The target is dynein axonemal light chain 1 from Lymnaeoidea.

Target sequence: MSKGTSIKDALKQFEDETKEKAKDAKIVKLIGKIPFIEKMDASLSQLEACEHLSLSTNKIEKIANLNGLKHLRVLSLGRNSLKSLAGIEVCNDTLQELWCSYNQIDRFKGITSMKKLKVLYMAHNKVSDLAELGKLSGISTLEDVVLIGNPIEEELSEAGRWFSEFKKKCPKVKKLDGVVFGGDD

Starting binder sequence: MLSLSQIYDILNKKMQEEIKKLPPEEGAEAVKDFLKEYGVPLNETLLKAILGDDEDEKPREIVEEVFKK

Backbone model:
């Protein structure tokens, strides 16, 4: 019935390979499973010790079941099929880095109330609306952003206005697409 | 002329299809040669964000090898 590797089975493979119990592991990487993982099922909630979870290079369409990851600092979801970041809000108090390049995400709903998020790598997604960038300004901790390859970046870069328009929307961000802004001048 | 985003998109495709199959040192040289061909300076943040920080040993190891002294 299942087309993709379940989280349960991926975690068993992880335990066999690393000789760690999933519930005790600080770093859990379930990358590029064959067949690709399609769903973030409830087995993820057992990862109470996890500080770094990677599910990159799979076929995940929806973020779910992160409520048990009380210590999660780094989440990698690159090269999946996400259209939304909804569901990530349960990590508002702890998440420091989100790596979600090569998805189909078109808005920042889900991360706008993050309290510790410093790094957002979201290259080659579908953000097309300049006003959407303003939603990042509420994340006072955000320092390092990559949005190269989103429609809004491509449009504004062609016009020579990418960095200036982004800085107007998000003046506290220190680095965009690997280019460091001047400090407090 | 290709845009910077288009250049990186091509590089990511090459990484996933062929470069990650090379030993890390050869992969790193392939990445450097590709970017040099397009006149693109090395940028660690972009390479990490685009080519991956994953435990898929090859892309992450190759990017790290690009910046190894």

All structures and changes in binding described here came from a computational model that assessed predicted interfaces, and none was measured.

The first mutant combined L4M, S5I and G52A in the binder. In helix 1, L4 and S5 had rested against the target's I148, with S5 also hydrogen-bonding to its E154; loop residue G52 grazed the target's R79. If tested, this mutant was expected to fall far behind the starting design, which remained the reference. No reliable binding pose emerged. Isoleucine cannot make serine's hydrogen bond, a plausible cost, though any of the changes could have contributed.

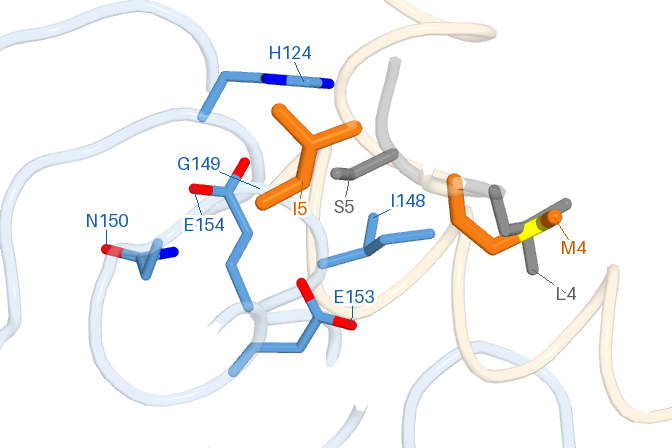
S5I and L4M overlaid on the reference pose near target I148 and E154, with old side chains gray, new ones orange and target residues blue. These views use one predicted model apiece and draw its polar contacts as dashes; the discussion ignores those that don't recur across predictions.

The next mutant carried Q16R and D53Y. Q16, in helix 1, had brushed the target's R79, while loop residue D53 hydrogen-bonded to target S76 and lay against W99. The model suggested that the pair raised affinity, and this mutant became the reference. Y53 gave up the hydrogen bond but kept the W99 contact, which binder D54 now joined. R16 packed against R79 despite their shared positive charge. An aromatic ring beside tryptophan was an appealing explanation, but neither change was tested alone.

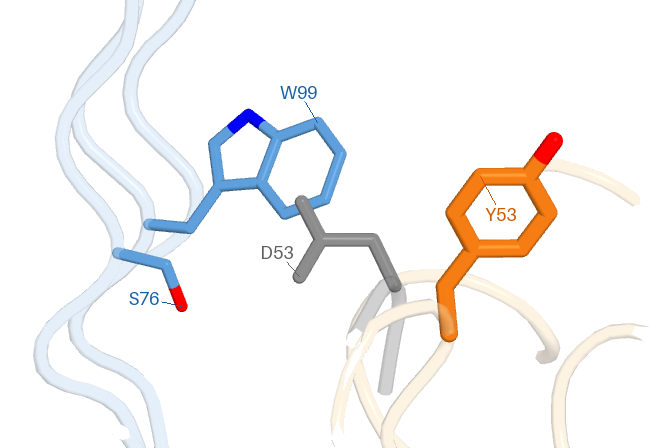
D53Y with target S76 and W99.

T45I and L51E both altered helix 3. T45 had nestled against the target's Y121 and G178 and hydrogen-bonded to its K175; L51 only skimmed R79. Our calculations indicated that these changes strongly disfavored complex formation, and the binder could not be placed with confidence. Isoleucine shares threonine's branching but lacks its hydroxyl, which may have mattered beside K175. A charge at position 51 might also have disturbed the binder's own packing.

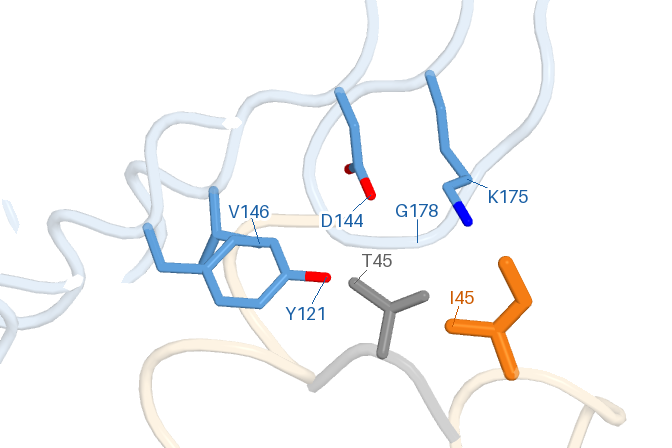
T45I overlaid on the reference pose near target Y121, K175 and G178.

Y8H, D9E and R16K came together in helix 1. Y8 had lightly touched target Y102 and I148, D9 hydrogen-bonded to Y102 and leaned on H124, and R16 lay against R79. Afterward, the binder was predicted to hold the target far more loosely than the reference did, with no dependable pose. Glutamate reaches one carbon farther than aspartate and may have overshot Y102, although its effect could not be separated from the others.

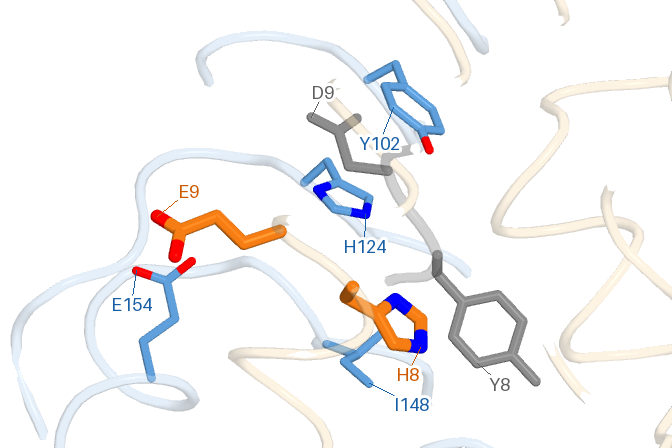
Y8H and D9E with target Y102, H124 and I148.

G52I and Y53F changed the loop after helix 3, where G52 had grazed the target's R79 and Y53 lay on its W99. Predicted binding was greatly diminished, and the pose became uncertain. Phenylalanine kept the aromatic ring, which pointed suspicion toward G52I: glycine permits backbone turns that a branched residue resists. A role for the tyrosine hydroxyl remained possible.

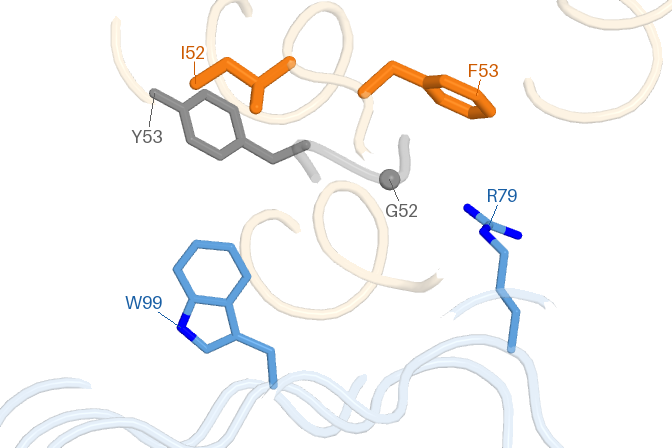
Y53F and G52I overlaid on the reference pose near target R79 and W99.

Another mutant paired L4Q with D9E. L4 had covered the target's I148, and D9 had engaged its Y102 and H124. In a test, this mutant would be expected to trail the reference by a wide margin. The model found no convincing pose. Glutamine put a polar amide against a hydrophobic side chain, probably a poor match, but D9E had already appeared in an unfavorable mutant and was equally suspect.

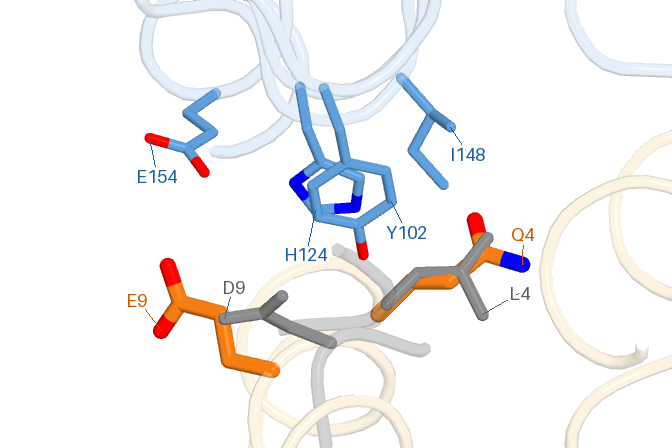
D9E and L4Q overlaid on the reference pose near target Y102, H124 and I148.

S5T was combined with N43D. S5 had touched target I148 and hydrogen-bonded to E154, while N43, in the loop before helix 3, hydrogen-bonded to the backbone of target D177. The model suggested much lower affinity and gave no trustworthy pose. Aspartate cannot donate a hydrogen bond as asparagine does, and its charge might have been repelled by D177. Threonine kept the hydroxyl, but its extra methyl may have crowded the site.

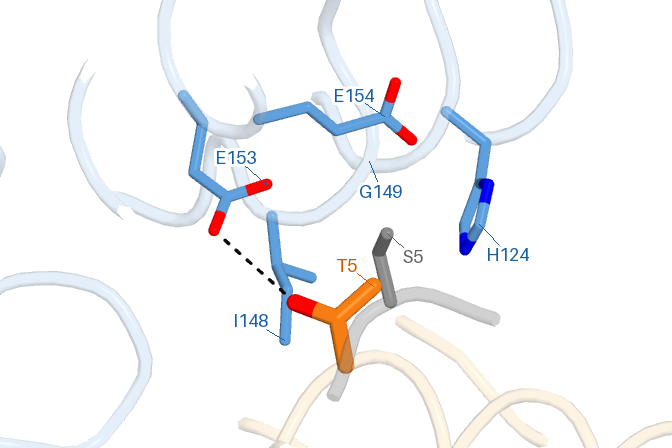
S5T with target I148, E153 and E154.

L46V and D56I followed. From helix 3, L46 had spanned the target's V146, I148 and D177, whereas loop residue D56 scarcely reached its I31. The calculations indicated that the pair weighed heavily against complex formation. V46 retained only D177, and I56 made no lasting contact. The binder's S5 also lost its packing on I148, as did R16 on R79. Valine was probably too short to cover the hydrophobic patch that leucine had reached.

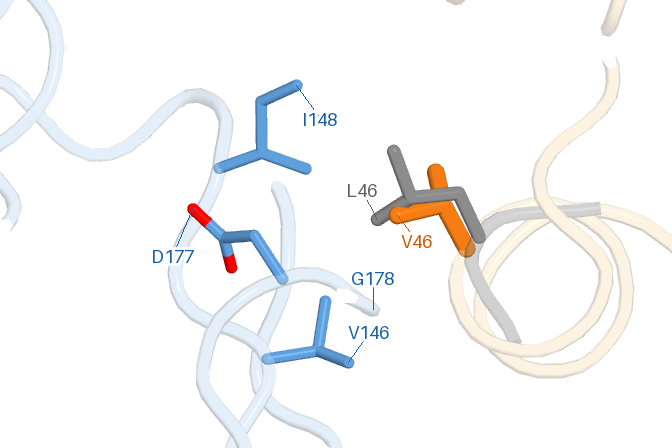
L46V with target V146, I148 and D177.

The next changes were I50F and D54E. I50, in helix 3, had packed against target Y102 and I148 and hydrogen-bonded through its backbone to R79. Loop residue D54 hydrogen-bonded to target S76 and touched W99. The modelled grip on the target became far looser, and no pose was credible. Both replacements were larger, so crowding at either position was a reasonable guess.

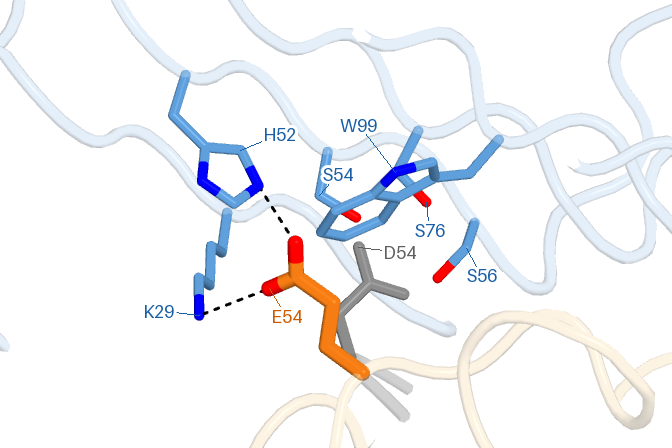
D54E with target S76, W99 and their neighbors.

N12D, I50Q and E55L were introduced together. N12, in helix 1, had hydrogen-bonded to target R79 and rested on Y102; I50 lay against Y102 and I148; loop residue E55 skirted target I31, S56, T57 and R79. Computed binding was sharply diminished. Yet D12 formed a salt bridge with R79, L55 packed against R79, and Q50 hydrogen-bonded to target H124 while touching A123 and I148. Meanwhile, Q50 no longer packed on Y102, and the binder's D9, R16 and L46 lost their packing on H124, R79 and V146, respectively. The new polar contacts apparently did not repay the disrupted packing.

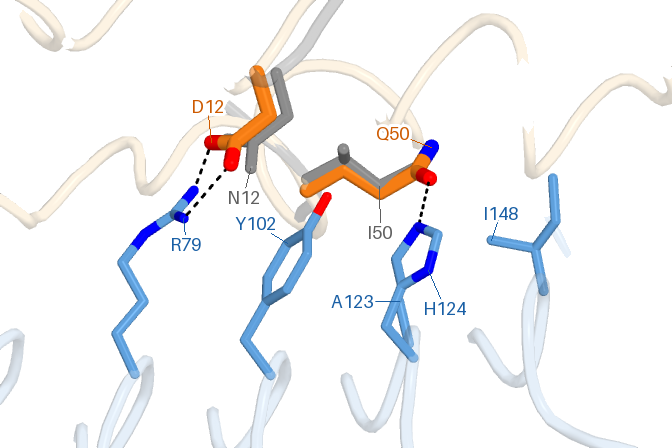
I50Q and N12D with target R79, Y102, H124 and I148.

L46I and I50Y altered neighboring turns of helix 3. Both original residues had touched the target's I148, with L46 also reaching V146 and D177, and I50 reaching Y102. If tested, this mutant was predicted to finish well behind the reference by a large margin. Its placement on the target was unresolved. Together with the earlier substitutions here, this suggested that the patch required particular shapes, and that hydrophobicity alone was insufficient.

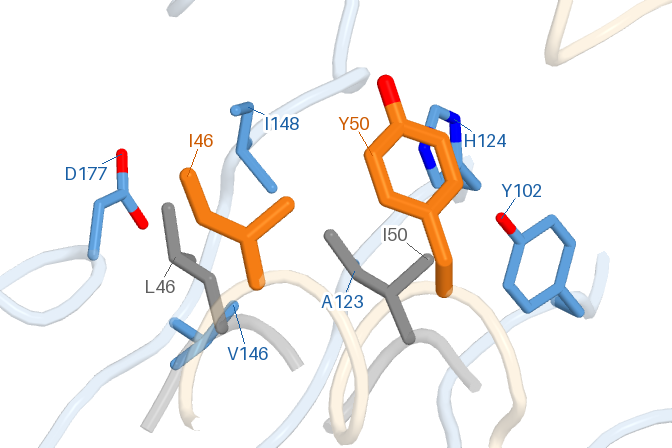
I50Y and L46I overlaid or modelled at the site of target Y102, V146 and I148.

L2K, I10E and E61K lay in the binder's opening loop, helix 1 and helix 4, respectively. None of the old residues had touched the target consistently. The model suggested higher affinity, and this mutant became the reference, carrying Q16R and D53Y forward as well. The new side chains also stayed clear of the target, although binder T45 gained packing against K175. The contacts offered little explanation; an indirect effect on the binder's fold or charge distribution was possible.

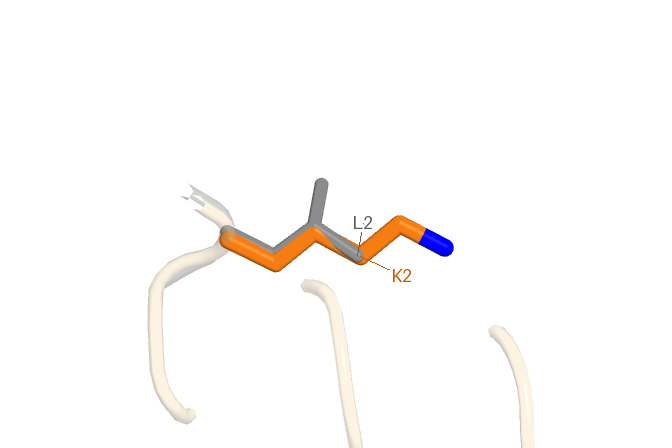
L2K, with no target residue close enough to be drawn.

R16E was paired with E55A. In the new reference, R16 sat near the like charge of target R79, while E55 formed a salt bridge with R79 and touched target S56. Our calculations indicated that the pair was roughly neutral toward complex formation, so the reference was retained. E16 now bridged to R79, A55 made only glancing contacts, and binder N43 moved its hydrogen bond from the backbone of D177 to that of G178. One salt bridge may simply have replaced the other.

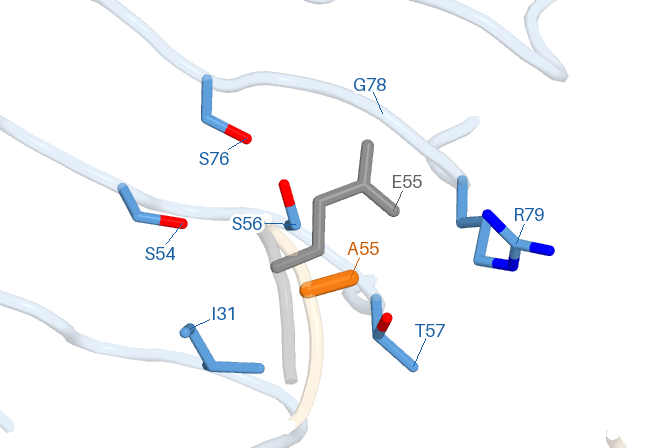
E55A with target S56, T57 and R79.

A49G and G52K came next. A49, in helix 3, had fitted against target Y121 and V146, with its backbone hydrogen-bonded to S101; G52 lay at the fringe of R79. The binder was then predicted to hold on far more weakly, and it adopted no clear pose. Glycine removed the packing methyl and tends to destabilize helices, while lysine placed a positive charge near R79. Either could have been responsible.

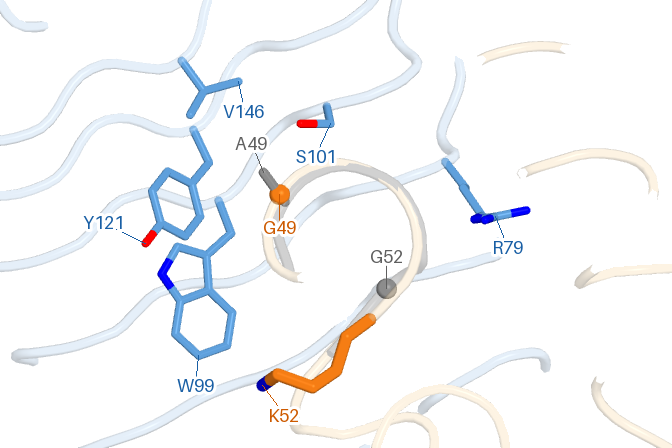
A49G and G52K with target R79, S101, Y121 and V146.

Another mutant combined Y8M, N12W and L51I. Y8 had brushed target Y102 and I148, N12 hydrogen-bonded to both R79 and Y102, and L51 grazed R79. Predicted binding fell steeply. W12 lay against R79 and Y102 without those hydrogen bonds, M8 lost steady contact, and I51 remained peripheral. The binder's L46 also slipped off V146, and I50 off I148. The bulky tryptophan may have displaced helix 3 from its hydrophobic footing.

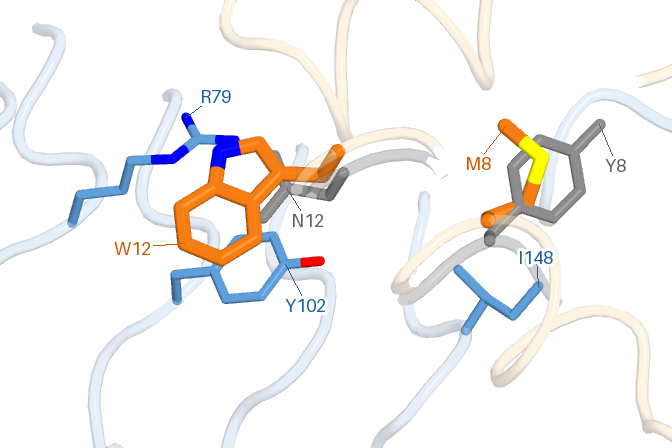
N12W and Y8M with target R79, Y102 and I148.

Y8F and E55D were made together. Y8 had only slight contact with target Y102 and I148, while E55 touched S56 and paired with R79. This mutant was expected to come out about level with the reference, which was kept. F8 behaved like tyrosine, suggesting that the hydroxyl was dispensable. The shorter D55 traded the salt bridge for hydrogen bonds to target S56 and T57. These may have offset lost packing by binder T45 and I50 and a lost hydrogen bond from D54 to target H52.

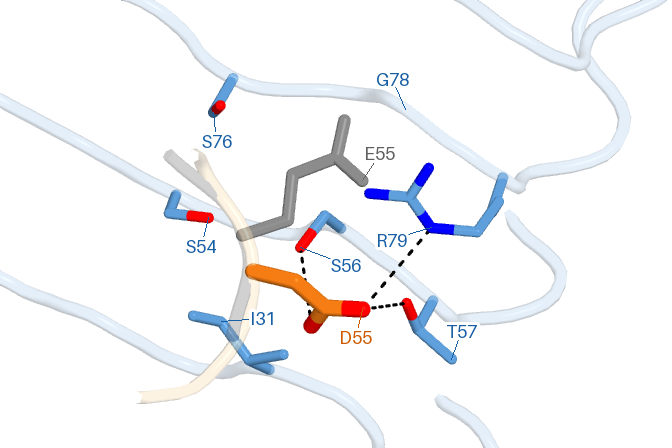
E55D with target S56, T57 and R79.

L4Q was combined with E55N. L4 had rested on the target's I148, and E55 had engaged its S56 and R79. The model suggested far lower affinity and could not settle on a pose. Position 55 had accepted alanine and aspartate in other combinations, whereas both mutants containing L4Q fared badly, so losing leucine against I148 seemed the likelier cause.

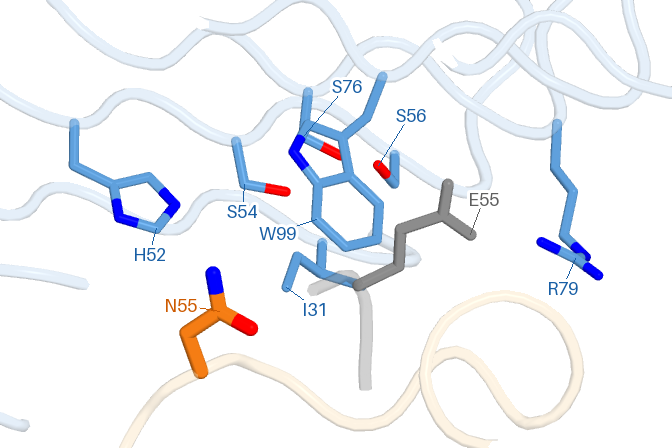
E55N overlaid on the reference pose near target S56 and R79.

The best design overall carried L2K, I10E, Q16R, D53Y and E61K. It was predicted to bind far better than the starting design, through a confidently modelled interface.

Final binder sequence: MKSLSQIYDELNKKMREEIKKLPPEEGAEAVKDFLKEYGVPLNETLLKAILGYDEDEKPRKIVEEVFKK

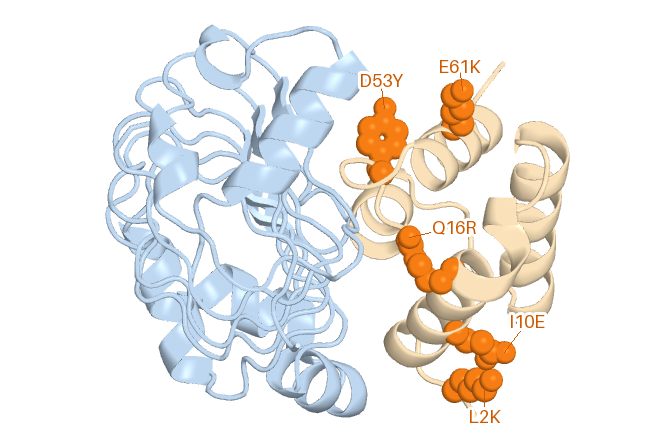
The final complex, with the target pale blue, the binder pale orange and side chains that differ from the start as orange spheres.

The predictions favored a binder that covered the target's Y121, V146 and I148 with closely fitting nonpolar side chains: leucine at binder positions 4 and 46, alanine at 49 and isoleucine at 50. Around these, they favored compact polar residues, with S5 facing target E154, D9 and N12 facing Y102, N43 near the D177 backbone and T45 facing K175. Tyrosine at 53 and aspartate at 54 suited the target's W99, and its R79 accommodated a salt bridge from either position 55 or position 16.

Mutants that resized or polarized the nonpolar residues, altered the compact hydrogen-bonding ones or replaced G52 were predicted to bind much less well, even when new contacts appeared. There was more latitude at positions 16 and 55, for phenylalanine at 8, and for charged residues away from the interface. Because every mutant combined changes, these preferences for individual positions remained inferences.